Designing a minibinder against a bacterial antitoxin

Target antitoxin: MVNTTKELSGYRLSKAEQDLLAAKLLFDNNHYAQSLNRSYYAIFHAVRSLLAFDKFDSKKHSGIISYFINNYVKSGMIDEKYSQMLTKAQRLRLDSDYDDLYVADKETAKKQLDDAKEFISVIESFIKQNKS

Starting binder: QDANGLTPAERKRLEDLVRTNLILIGIYIGDIREDIDSDPEETRRSAKKLIKTIKDLASAIKKLV

Predicted structure:
Amino acid sequence: MVNTTKELSGYRLSKAEQDLLAAKLLFDNNHYAQSLNRSYYAIFHAVRSLLAFDKFDSKKHSGIISYFINNYVKSGMIDEKYSQMLTKAQRLRLDSDYDDLYVADKETAKKQLDDAKEFISVIESFIKQNKS
Amino acid sequence: QDANGLTPAERKRLEDLVRTNLILIGIYIGDIREDIDSDPEETRRSAKKLIKTIKDLASAIKKLV
Repeated sequence: MVNTTKELSGYRLSKAEQDLLAAKLLFDNNHYAQSLNRSYYAIFHAVRSLLAFDKFDSKKHSGIISYFINNYVKSGMIDEKYSQMLTKAQRLRLDSDYDDLYVADKETAKKQLDDAKEFISVIESFIKQNKS
Repeated sequence: QDANGLTPAERKRLEDLVRTNLILIGIYIGDIREDIDSDPEETRRSAKKLIKTIKDLASAIKKLV
């Protein structure tokens, strides 16, 4: 399907941007739980775009998240803020998926949408500066 | 009211819901395709969302037709 690490990274970054657009569309139409879900996936696919350069190919979400934190955040290459963004997005997505008492509100969904946009931007910039 | 007893606002809302659920179905199918061979817990989560979305779509269509 894809022939190079750069092509795979670009493909995954494109998926992240598609997720972000879907999160925005869902948010604008008042589907806040679904918007939270897509904001998480935007962040997740941005992480996978970076990890293409390490040839790390775990398909489990937990493995992807653990590898990013241990190899990019704990090493100091990416700010600890972004580990916190990722884990918060995952927690909020899981809570909204399986907690009948969880009520996704507009403010929480907006914050996660804005965070996902910032996360993608930081990962894209990091790749351009460090993985070209 | 239309022939199904819907106000114009209710009809618009149902039509918008149909469009949104169609988009979500495509999204959740894609999530399942990504995870089905490697992440059974994420696959189960996406499959439950797909089932609910299909049920919501069917309910909305039934009210429109």

All structures and binding outcomes here are computed predictions, not measurements.

Round 1. For Y28T+K49R, predicted binding is lower than for the starting design, which remains the template. Binder Y28 grazes target Q34 and N37, whereas T28 has no lasting contact. Binder R49 keeps lysine's salt bridge to target D97 but approaches target R38 and R93. Repulsion between these positive charges may contribute, although neither substitution is tested alone.

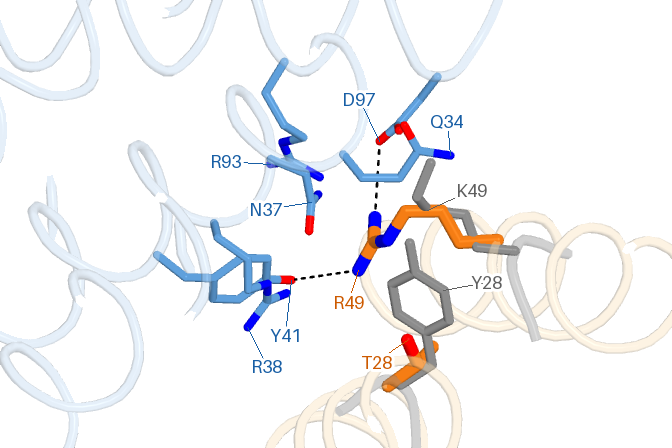
K49R and Y28T near target Q34, N37, R38, R93 and D97, with old side chains gray, new ones orange and target residues blue. Dashes in these pictures mark polar contacts in a single prediction; a bond that most other predictions lack is treated as absent in the text.

Round 2. R33K+S38E is predicted to benefit binding and becomes the template. Binder position 33 has no persistent partner either way, and loop residue E38 rests against target K59 as serine did. An acid near lysine may add attraction, but the contacts do not explain the gain.

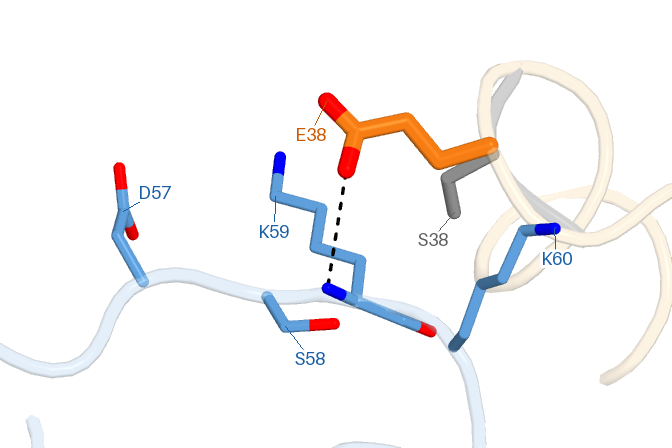
S38E beside target D57, S58, K59 and K60.

Round 3. After E42N, the binder is expected to bind far more loosely, so E42 stays. On the binder's second helix, this glutamate forms a salt bridge with target R93. Asparagine instead hydrogen-bonds to target Y41, H61 and R93, which apparently cannot replace the charge pair in this template.

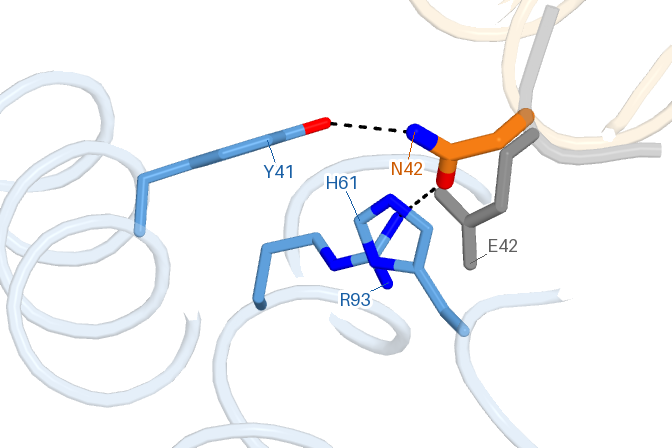
E42N with target Y41, H61 and R93.

Round 4. Modelled engagement wanes sharply with D39E, which is discarded. The longer loop residue keeps its contact with target K60 and its hydrogen bond to the H61 backbone, and adds K59. Binder I23 also gains target L25. However, binder D31, D35 and R45 lose contacts with target Y41, H61 and L94, respectively, suggesting that one extra methylene shifts the wider interface.

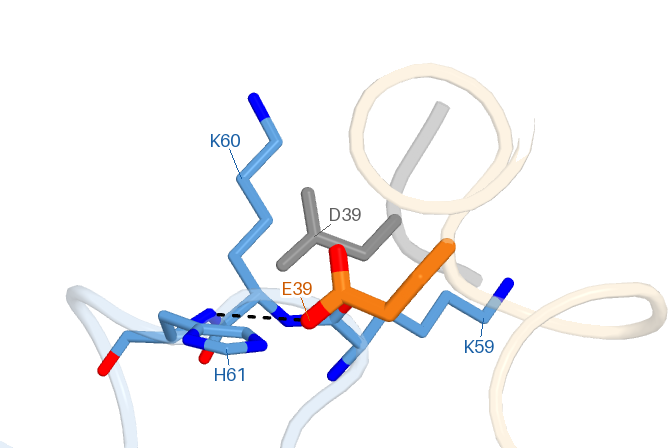
D39E beside target K59, K60 and H61.

Round 5. For T20I, predicted binding is much lower, and the template stands. On the binder's first helix, threonine touches target H31, while isoleucine touches both N29 and H31. These contacts leave the large loss unexplained.

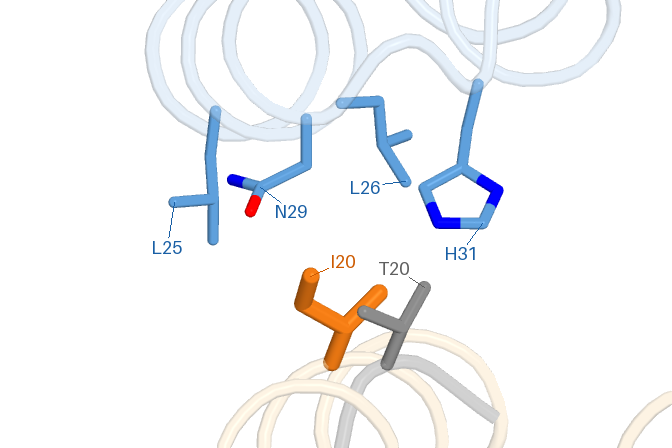
T20I near target L25, L26, N29 and H31.

Round 6. D31A is predicted to be strongly detrimental and is dropped. Binder D31 forms a salt bridge with target R38 and lies against target Y41. With alanine, the binder cannot be placed reliably, suggesting that this carboxylate anchors the first helix.

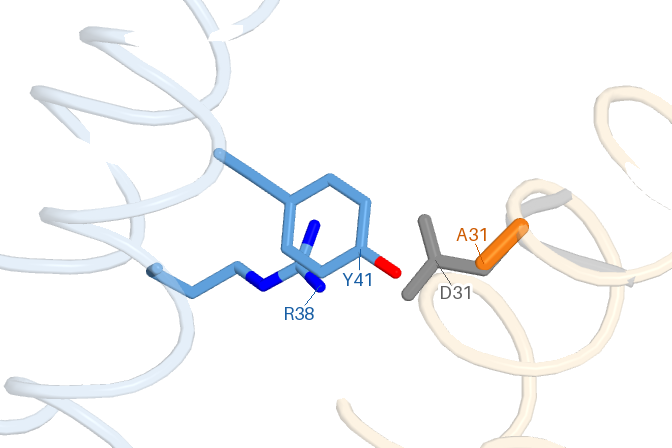
D31A overlaid on the template's pose, with target R38 and Y41.

Round 7. After I27L+D31E+D39N+E42K, the binder is expected to bind far more loosely, and the template is kept. The original residues contact target R38, Y41, K60, H61 and R93; the variant has no dependable placement. Binder K42 could repel target R93, but no single substitution can be blamed.

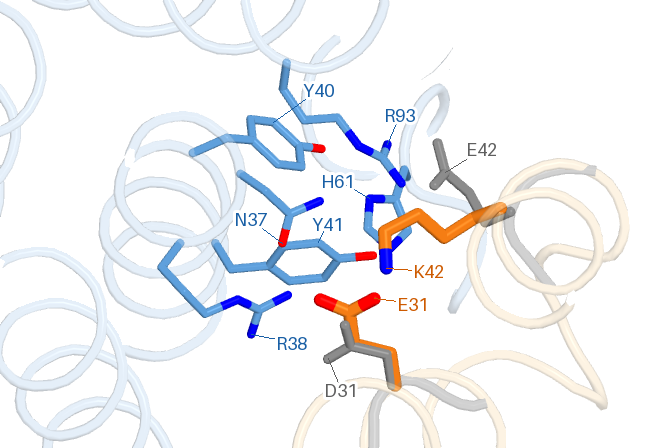
E42K and D31E overlaid on the template's pose, near target R38, Y41, H61 and R93.

Round 8. Computed engagement falls steeply with Y28L+D35N+E42Q+K49L, so none carries forward. The set neutralizes binder D35, E42 and K49, the respective partners of target H61, R93 and D97. Losing these charges is a plausible cause, though the new arrangement is too uncertain to interpret.

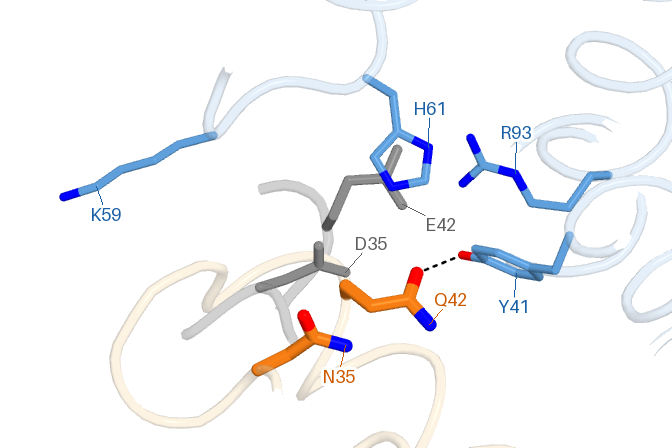
E42Q and D35N with target Y41, K59, H61 and R93.

Round 9. For D39S+K49R, predicted binding is much lower, and the pair is set aside. Binder S39 only brushes target K59, giving up K60 and the H61 backbone bond. Binder R49 again pairs with target D97 while nearing the positive R38 and R93. Binder D31, E34 and D35 also lose contacts, so the disturbance appears to spread.

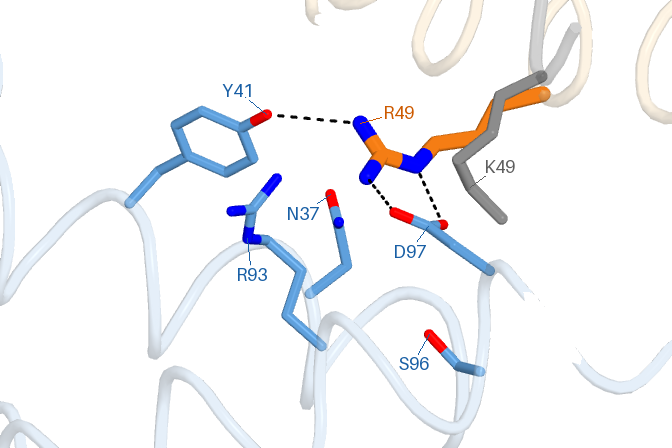
K49R among target N37, Y41, R93, S96 and D97.

Round 10. I27H is predicted to improve binding and joins the template. Isoleucine simply leans on target R38. Histidine preserves that contact, reaches target A22, and hydrogen-bonds to target D19 and R38. A ring that can both donate and accept hydrogen bonds probably suits this charged patch better than a hydrocarbon does.

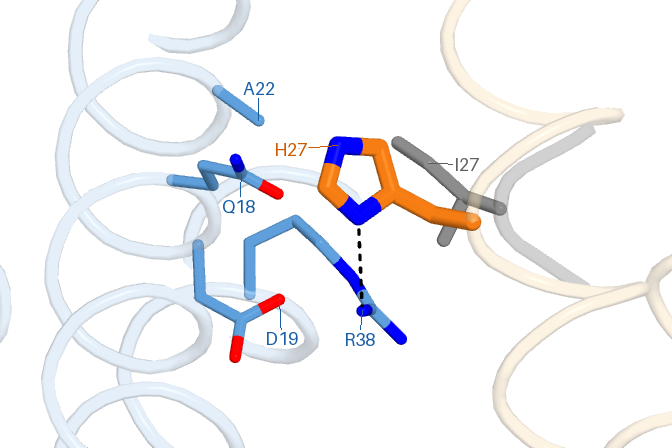
I27H with target Q18, D19, A22 and R38.

Round 11. After T20L+E41Y+E42N+R45L, the binder is expected to bind more tightly, and all four enter the template. Binder L20 keeps target H31 and exchanges N29 for the hydrophobic L25 and L26. Binder Y41 skims target L94 and Y98, where glutamate had no stable partner. Binder L45 trades target L94 for D97 and Y98 and removes a positive charge near target R93, to which binder N42 hydrogen-bonds. Elsewhere, binder H27 settles against target Q18 and D19, and binder K48 bonds to the target Y98 backbone. E42N was harmful alone, so its new surroundings may either accommodate it or outweigh its cost.

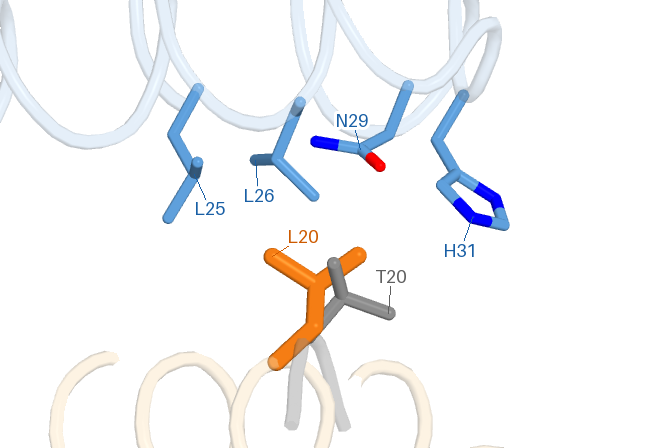
T20L near target L25, L26, N29 and H31.

Round 12. Modelled engagement weakens with L24F, so leucine stays. Binder L24 fits against target L26 and Q34, but phenylalanine retains only L26, and binder H27 loses its packing with target Q18 and D19. The bulkier ring may nudge the first helix out of position.

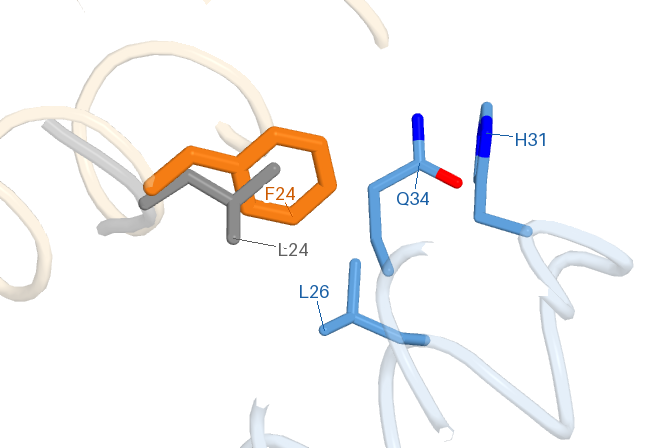
L24F beside target L26, H31 and Q34.

Round 13. For E34K+D39V+K48I+K49R, predicted binding is far lower, leaving the template unchanged. No trustworthy bound arrangement emerges. The set reverses the charge facing target K15, removes the acid bonded to the target H61 backbone and deletes the salt bridge to target D100, any of which could matter.

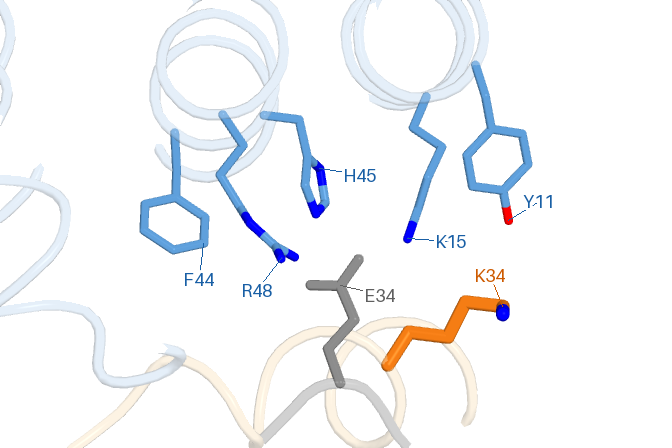
E34K overlaid on the template's pose, near target K15, F44, H45 and R48.

Round 14. E34A+N42D is predicted to harm binding severely and is not kept. Alanine cannot reproduce binder E34's salt bridge to target K15 or its hydrogen bond to target H45. That is a plausible cost, but the binder's placement is uncertain, and N42D also alters the partner of target H61 and R93.

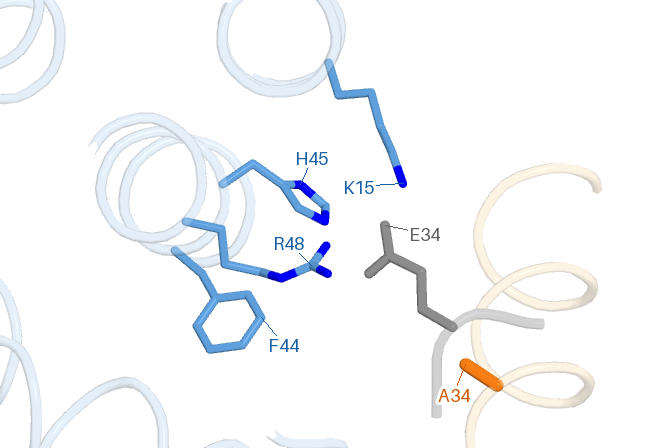
E34A with target K15, F44, H45 and R48.

Round 15. After E38F, the binder is expected to bind about as before, and the template retains E38. Both side chains lie against target K59, so a negative charge seems dispensable at this loop position.

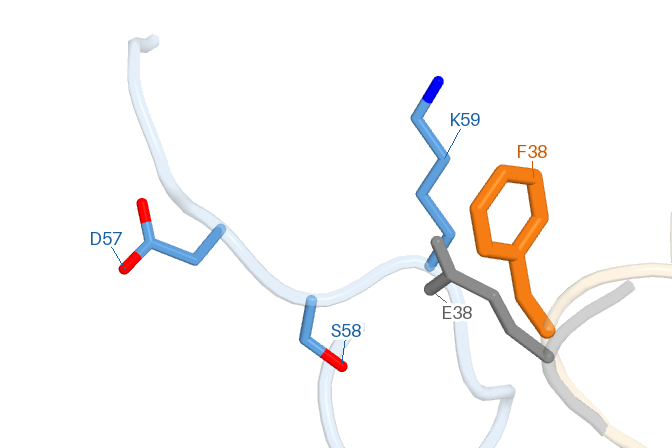
E38F beside target D57, S58 and K59.

Round 16. Computed engagement declines with L20I+E38N+N42E+L45K, and the template holds. Binder I20 swaps target L26 for N29, binder N38 stays on target K59, and binder E42 regains its salt bridge to target R93. Binder K45 touches target L94 in place of Y98, while binder K48 loses its bonds to target Y98 and D100. Together, the losses may outweigh the restored charge pair.

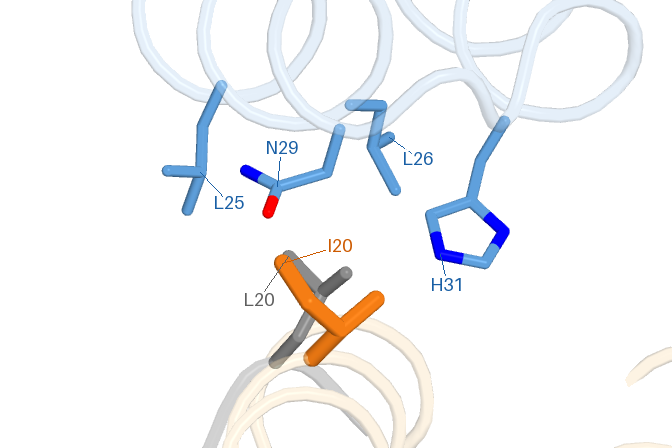
L20I near target L25, L26, N29 and H31.

Round 17. For L17I, predicted binding is roughly steady, and L17 is retained. Leucine makes only glancing contact with target H31 and isoleucine makes none that persists, so there is probably little to lose at this edge of the interface.

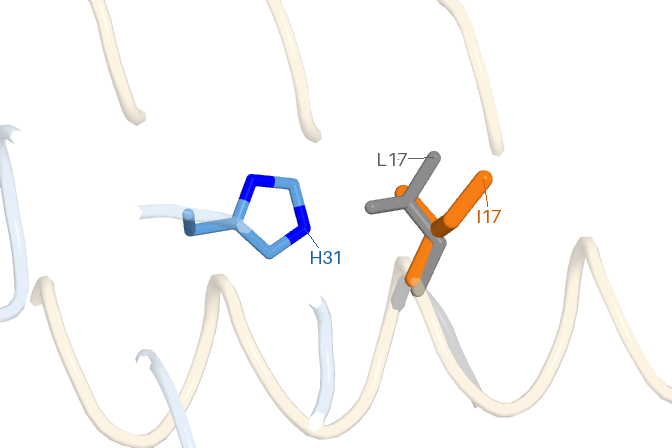
L17I with target H31.

The best design is the template from round 11, predicted to bind far better than the start. It carries T20L+I27H+R33K+S38E+E41Y+E42N+R45L, and its interface is modelled with confidence.

Final binder: QDANGLTPAERKRLEDLVRLNLILIGHYIGDIKEDIDEDPYNTRLSAKKLIKTIKDLASAIKKLV

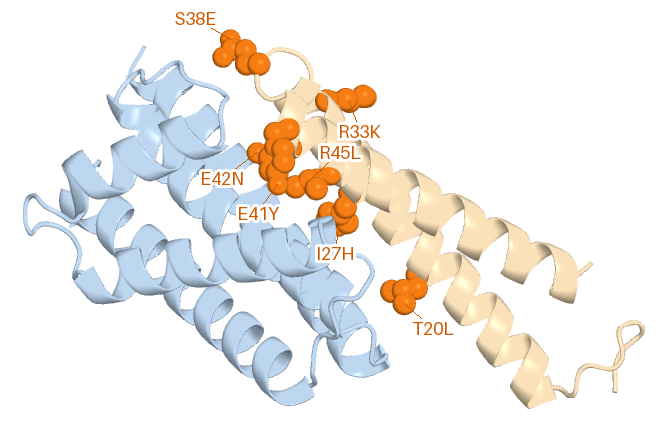
The final complex, with the target pale blue, the binder pale orange and side chains that differ from the start as orange spheres.

Along the binder's first helix, the predictions favor leucines at 20 and 24 against the target's L25 and L26 patch, and histidine at 27 between target D19 and R38. Acids follow: binder D31 for target R38, binder E34 for target K15 and H45, and binder D35 and loop residue D39 for target H61. Single substitutions support the choice of L24, H27, D31 and D39, whereas the case for the others rests on contacts and combined changes.

On the second helix, the favored combination is a polar residue at 42 facing target H61 and R93, leucine at 45 against target D97 and Y98, and lysines at 48 and 49 for target D100 and D97. Binder positions 17 and 38 tolerate some variation. The predictions argue against isoleucine at 20, phenylalanine at 24, removing the acid at 31, lengthening it at 39, and introducing N42 alone. With less certainty, they also disfavor losing the acid at 34 or placing arginine at 49, close to the target's own arginines.